Interviewer: The site on this bacterial addiction module antitoxin mixes exposed leucines and valines with polar and charged side chains. How can a nanobody cover the greasy part while satisfying the groups that lose their water?

The target sequence is: MAWKIDYTDTALKQLRGLDKPVARRILDYLDGRVAGSGDPRSAGKALTGPLGGLWRYRVGDYRVVCDIQEGVMRVLVVQIGNRRELYR

The starting nanobody is: QVQLQESGGGLVQPGGSLRLSCAASGFLSDNTYIYWVRQAPEKGLEWVSTISWGDGSAYYKDSVKGRFTVSRDNAKNTLYLQMNSLKPEDAAQYYCARYDFSDDDGAYRGQGTQVTVSS

Backbone model:
Amino acid sequence: MAWKIDYTDTALKQLRGLDKPVARRILDYLDGRVAGSGDPRSAGKALTGPLGGLWRYRVGDYRVVCDIQEGVMRVLVVQIGNRRELYR
Amino acid sequence: QVQLQESGGGLVQPGGSLRLSCAASGFLSDNTYIYWVRQAPEKGLEWVSTISWGDGSAYYKDSVKGRFTVSRDNAKNTLYLQMNSLKPEDAAQYYCARYDFSDDDGAYRGQGTQVTVSS
């Protein structure tokens, strides 16, 4: 069995709003380093505090927030954000 | 700094409904996303849903899809979680929270509001 990357409608809209090379880099990271590794928790970091049920990957200046669903081997991308844009 | 305060919890029977509120103090930008998370006794935090403050778009964990709806009222600076067809497994302390992308660990939440589902 292999891990599957899925996207919420909001995450898809966020990807479509990115420059094409940036979106490709994020997609390649998720397919390769996350799904392809066989262990999605081998990269990234658990969020702490009130969001501690979620996982975060870092791709350049972007953060990819995911819900890792181990029972069905699925990584659901719930939000993508640029660390610099959320303050402004 | 934005502070969040949850309210609207209570005791309901299975199949019942509740509407939770998340009141924000301070400024929310159109790029802000608010998370609803919950914690059942002796369990970890579980993501439930997320809403964009900017356009009101929302998404949900599969287990609540079709039963829960998030919404916003920009004039009141408040978010809502409408919970229908409640099940015993929905009983938990519910929090609304904001993730701070600039500090990968930074997030705000309120004190939470308790939802109890009992027959």

Designer: We can compare candidates, each built on the current lead, the best design so far. All structures and binding outcomes here are computed, not measured. Numbering runs sequentially along each chain, without an antibody scheme.

Interviewer: Start with F101V in CDR3. Is it affinity-enhancing, affinity-reducing or neutral?

Designer: Affinity-reducing, by prediction. Binder Phe101 lies against target Arg63, Val65, Leu86 and the stretch from Gln79 to Gly81. Valine probably cannot span that surface, though this candidate yields no reliable pose to inspect. The starting design stays.

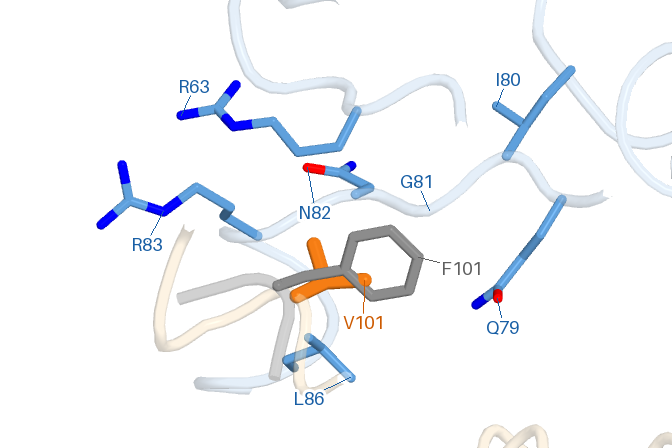
F101V near target Arg63, Gln79 and Leu86, with the old side chain gray, the new one orange and target residues blue. Here and below, any dashes link polar atoms that lie close in one sampled model; the text counts only contacts that most of the models share.

Interviewer: Is the binder improved by Y99L/F101W?

Designer: It appears not; predicted binding is about the same, so neither is kept. Leucine retains target Leu47 and Leu51 but loses Val65, while tryptophan still meets target Arg63, Gly81 and Leu86. Another large aromatic seems acceptable at 101.

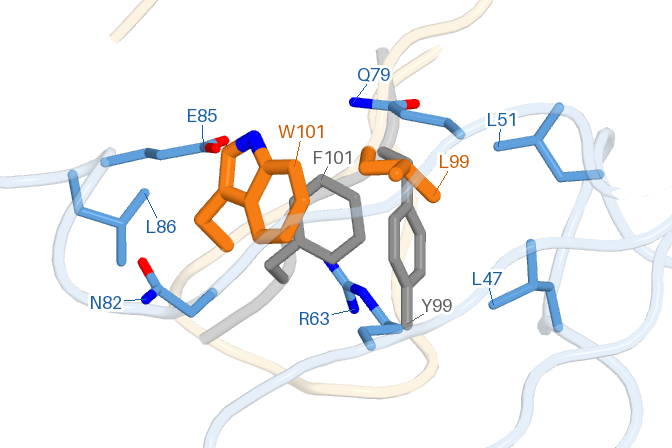
Y99L/F101W beside target Leu47, Leu51, Arg63 and Leu86.

Interviewer: Does Y33V/D105G give the target a stronger partner?

Designer: Yes, a far stronger one in the model, and it becomes the current lead. In CDR1, Val33 keeps target Gln79 but gives up tyrosine's contact with Thr10 and hydrogen bond to Gln14. Binder Gly105 loses a salt bridge to target Lys45, while binder Asp103 gains one to target Arg83. Smaller side chains may let the loops settle differently, but neither change can be credited alone.

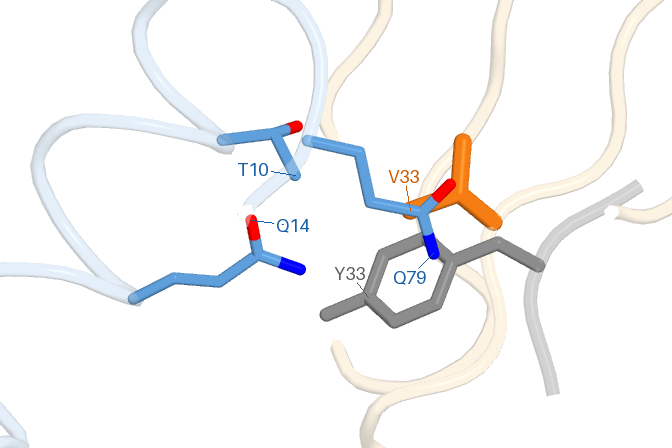
Y33V with target Thr10, Gln14 and Gln79.

Interviewer: How would you classify T50D/S57T in CDR2?

Designer: As reducing predicted affinity. Binder residue 57 trades its hydrogen bond to target Thr10 for one to Lys13 and contact with Asp9. Binder Asp50, like the threonine, only grazes target Val78. An unpaired charge beside that hydrophobic residue may be the cost.

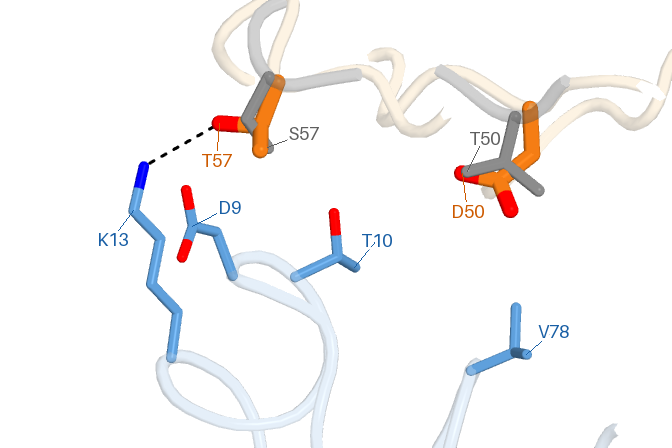
T50D/S57T near target Asp9, Thr10, Lys13 and Val78.

Interviewer: Does S52L/D55Q improve the binder?

Designer: Apparently not; modelled binding worsens. Leucine makes fuller contact with target Thr10, but binder Ser57 loses its hydrogen bond there, and glutamine merely rests against target Lys13 where aspartate forms a salt bridge. This helix seems to prefer polar partners.

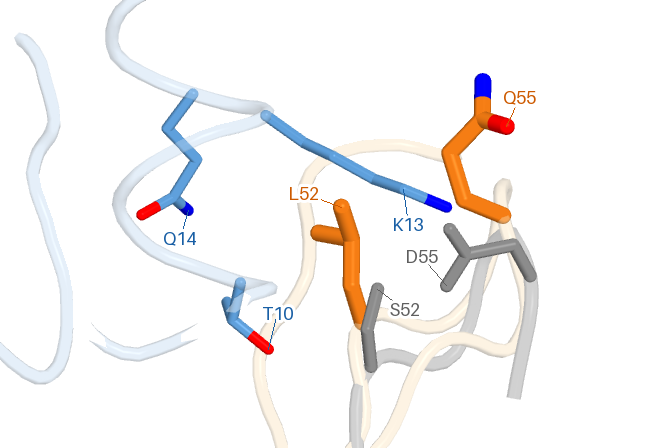
S52L/D55Q beside target Thr10, Lys13 and Gln14.

Interviewer: Would N31D/V33F make a stronger partner than the current lead?

Designer: No, a far weaker one is predicted. Binder residue 31 hardly engages either way. Phenylalanine reaches target Thr10 as well as Gln79, and the bridge from binder Asp103 to target Arg83 disappears. That suggests a ring at 33 disturbs the fit, although the new aspartate could contribute.

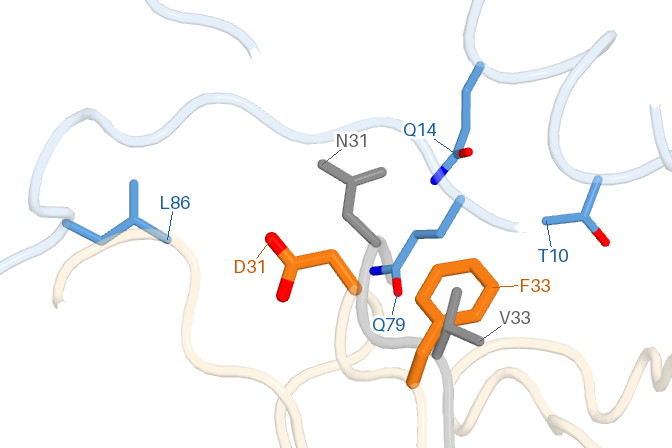
N31D/V33F with target Thr10, Gln14 and Gln79.

Interviewer: Which way does V33A/S102I move affinity?

Designer: Sharply down, in the prediction. In the current lead, Val33 rests on target Gln79, and Ser102 brushes target Arg83 and Leu86. Alanine may be too small, or isoleucine unsuited to its neighbours, but without a dependable pose the contacts cannot tell us.

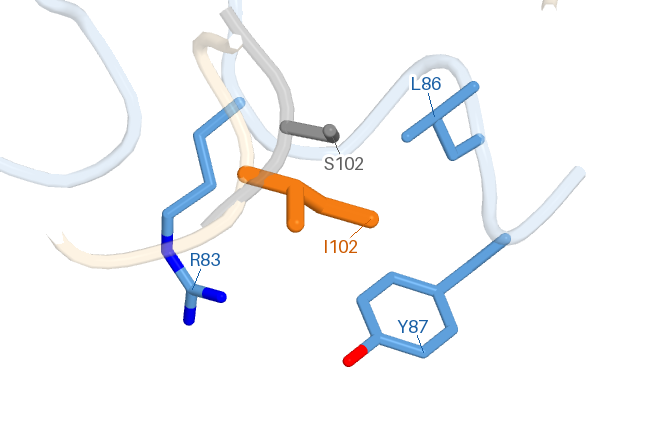
S102I near target Arg83, Leu86 and Tyr87.

Interviewer: Is Y59N/S102D an improvement?

Designer: It appears so; predicted binding strengthens, and both are carried forward. In CDR2, Asn59 keeps target Thr8, gives up Leu76, and hydrogen-bonds to Thr10 and the Asp9 backbone. In CDR3, Asp102 forms a salt bridge with target Arg83. Either new polar pairing could account for the gain.

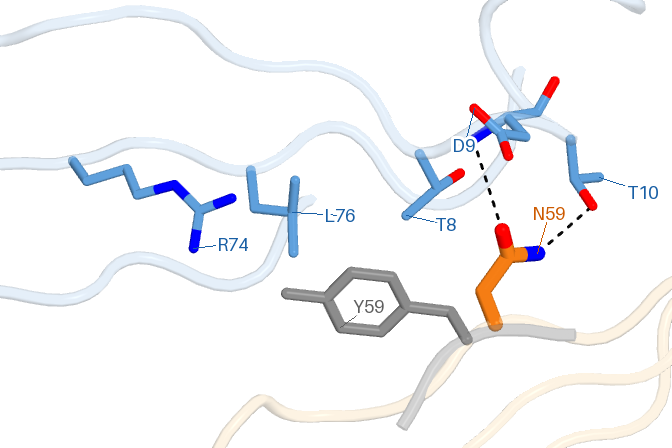
Y59N with target Thr8, Asp9, Thr10 and Leu76.

Interviewer: Does the target get a stronger partner from Y35V/D103G?

Designer: No, a much weaker one, as computed. Binder Tyr35 covers target Leu51, Leu54 and Val78 and hydrogen-bonds to Gln79, whereas valine reaches only Leu51. Binder residue 103 makes little contact before or after, so I suspect the lost ring, though glycine could also loosen CDR3.

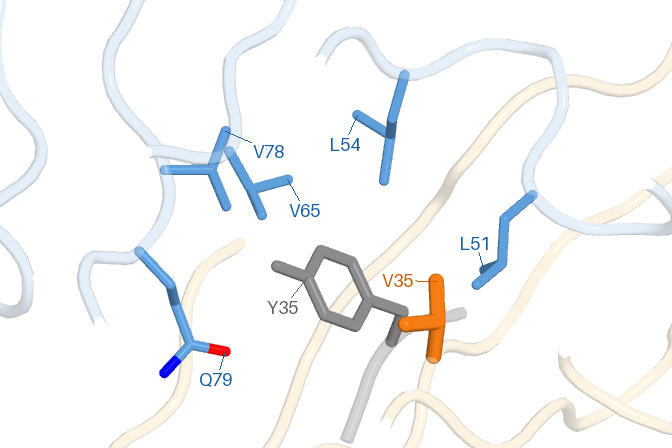
Y35V among target Leu51, Leu54, Val78 and Gln79.

Interviewer: Is Y35H/Y99W enhancing, reducing or neutral?

Designer: Reducing, for modelled affinity. Histidine keeps most of tyrosine's contacts, including the hydrogen bond to target Gln79, and tryptophan adds target Leu51 and Gln79. Binder Asp104 loses its bridge to target Arg63. Histidine may cover the leucines less well, or tryptophan may crowd its neighbours.

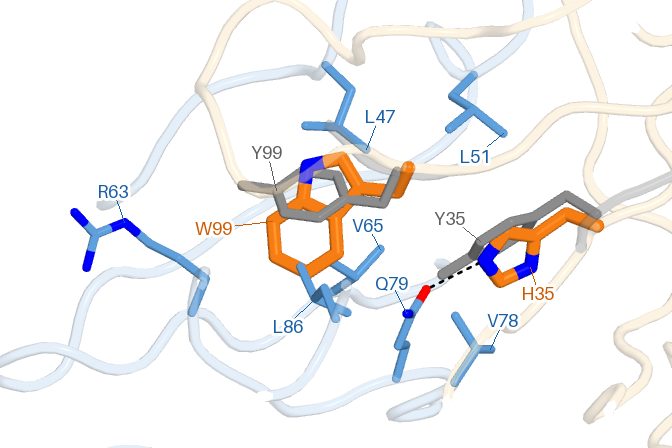
Y35H/Y99W near target Leu47, Leu51, Arg63 and Gln79.

Interviewer: Is the binder better with S52E?

Designer: It seems so; predicted binding improves, making this the current lead. Serine only skims target Thr10. Glutamate lies against it, hydrogen-bonds to it and forms a salt bridge with target Lys13. It probably supplies both reach and complementary charge, where the earlier leucine offers only reach.

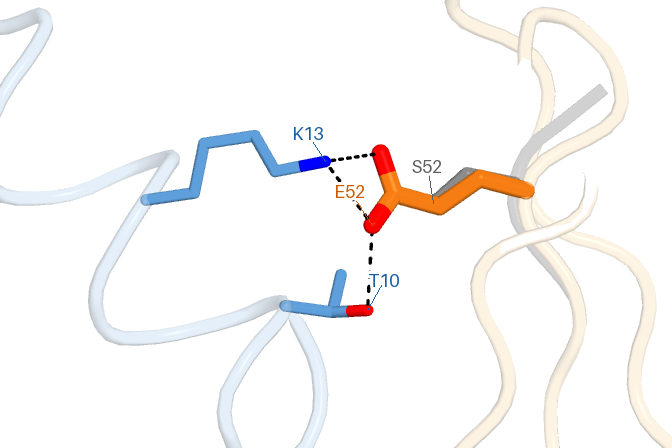
S52E beside target Thr10 and Lys13.

Interviewer: Does E52S/N59Y yield a stronger partner?

Designer: No, it is expected to be far weaker. Serine gives up the bonds to target Thr10 and Lys13. Tyrosine regains target Leu76 but loses asparagine's hydrogen bonds to Asp9 and Thr10. This double reversal supports the value of a polar network at that helix.

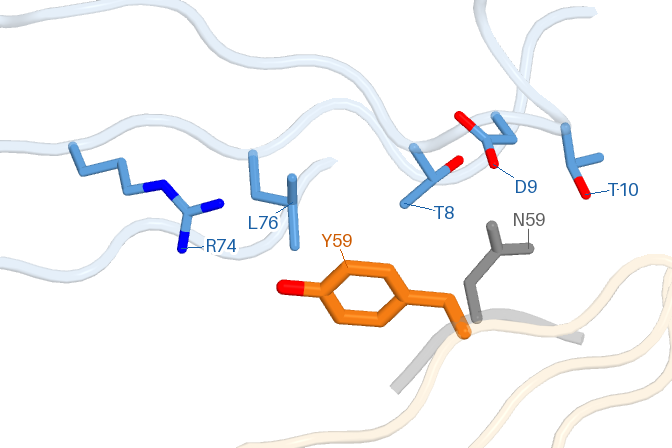
N59Y with target Thr8, Asp9, Thr10 and Leu76.

Interviewer: Where do you place S29V/D103E?

Designer: Among the changes predicted to reduce affinity. Valine gains contact with target Arg88, and binder Glu103 makes a backbone hydrogen bond to target Thr48. However, binder Glu52 loses target Thr10, and binder Tyr108 leaves target Pro50. The new contacts may come at the expense of better ones.

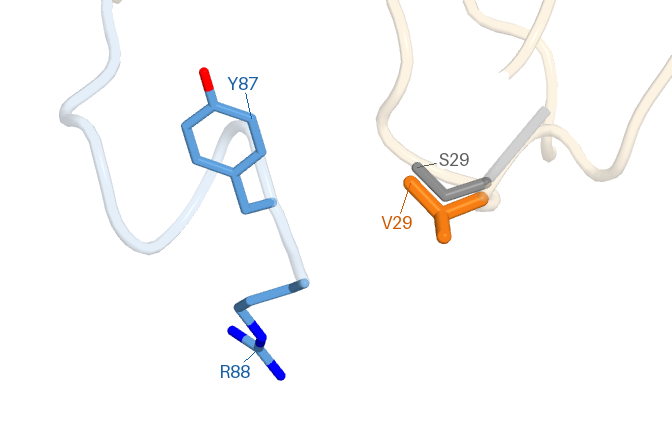
S29V near target Tyr87 and Arg88.

Interviewer: Does D104S improve things?

Designer: It appears not; computed binding hardly moves, and Asp104 stays. That aspartate bridges to target Lys45, Arg56 and Arg63 and hydrogen-bonds to Thr48, while serine holds no lasting contact. Binder Asp103 picks up target Arg63, which may compensate. Exposed salt bridges also often contribute little, because water already serves those charges well.

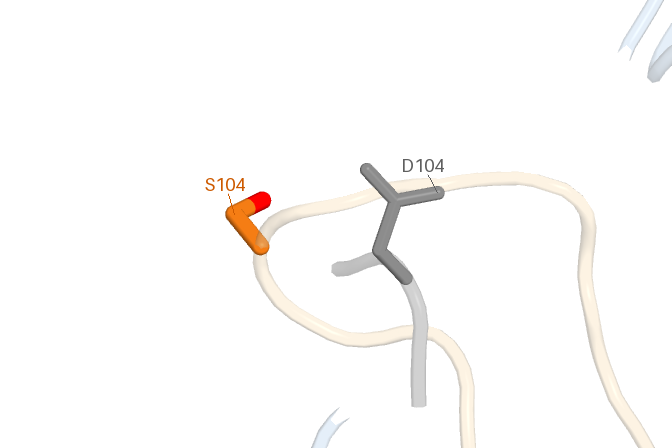
D104S, with the old binder laid onto the new pose and no target residue close enough to draw.

Interviewer: Is Y99F/G106D a stronger partner for the target?

Designer: No, an equivalent one in the model, so the current lead stands. Phenylalanine keeps target Leu47, Arg63 and Val65 but loses Leu51. Binder residues 104 and 106 lose their backbone-to-backbone hydrogen bonds with target Thr48. Neither those bonds nor the tyrosine hydroxyl looks essential.

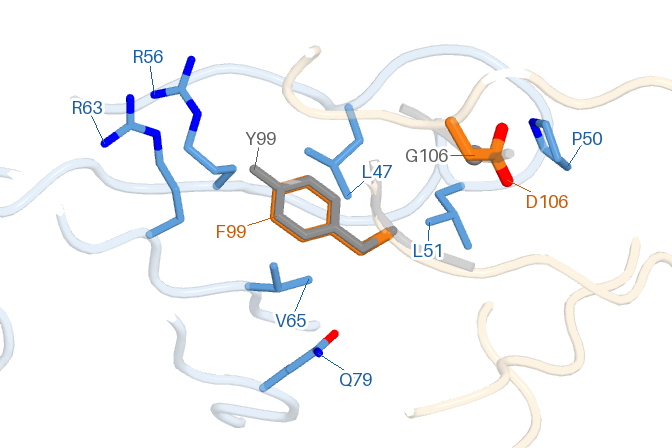
Y99F/G106D near target Leu47, Pro50, Leu51 and Arg63.

Interviewer: How does V33E classify?

Designer: As affinity-reducing, by prediction. Glutamate keeps target Gln79 and adds a hydrogen bond to Gln14, but binder Glu52 loses its hold on target Thr10. A longer, charged side chain here may unsettle the neighbouring network.

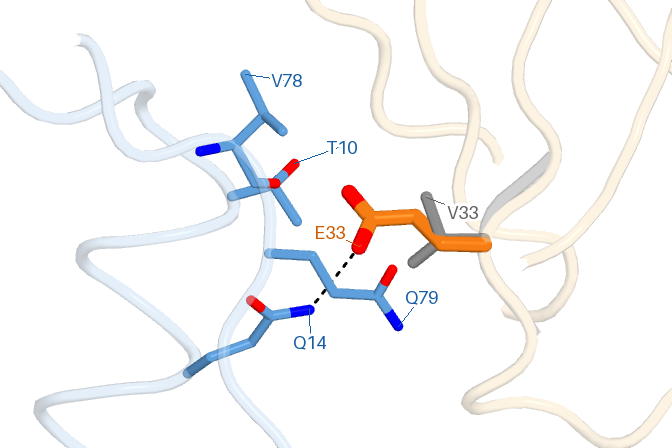
V33E with target Thr10, Gln14 and Gln79.

Interviewer: Which design comes out best overall?

Designer: The one carrying Y33V/S52E/Y59N/S102D/D105G. It is predicted to bind far better than the start, with a confidently modelled interface.

Its sequence is: QVQLQESGGGLVQPGGSLRLSCAASGFLSDNTVIYWVRQAPEKGLEWVSTIEWGDGSANYKDSVKGRFTVSRDNAKNTLYLQMNSLKPEDAAQYYCARYDFDDDGGAYRGQGTQVTVSS

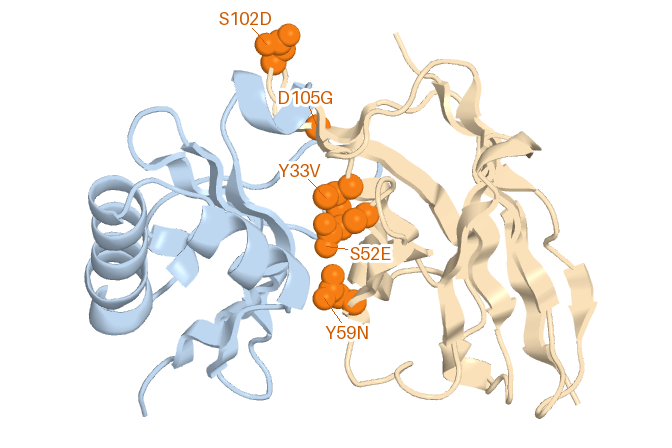
The whole complex, with the target pale blue, the binder pale orange and side chains that differ from the start as orange spheres.

Interviewer: So what does this target want from a binder?

Designer: The predictions favor aromatic cover for its hydrophobic centre. Binder Tyr35 lies over target Leu51, Leu54 and Val78 while bonding to Gln79, and binder Trp47, never varied here, lies over target Leu54, Leu76 and Val78. Binder position 101 seems to need a large ring, while 99 tolerates leucine or phenylalanine in the pairs tried.

Around that centre, they favor well-placed polar groups: binder Glu52 and Asp55 facing target Lys13, binder Asn59 at target Asp9 and Thr10, and binder Asp102 facing target Arg83. A compact valine suits position 33, alongside glycine at 105, though paired changes leave individual credit uncertain.

They argue against shrinking the rings at 35 or 101, putting a ring or an acid at 33, or adding contacts that disrupt the network around target Thr10.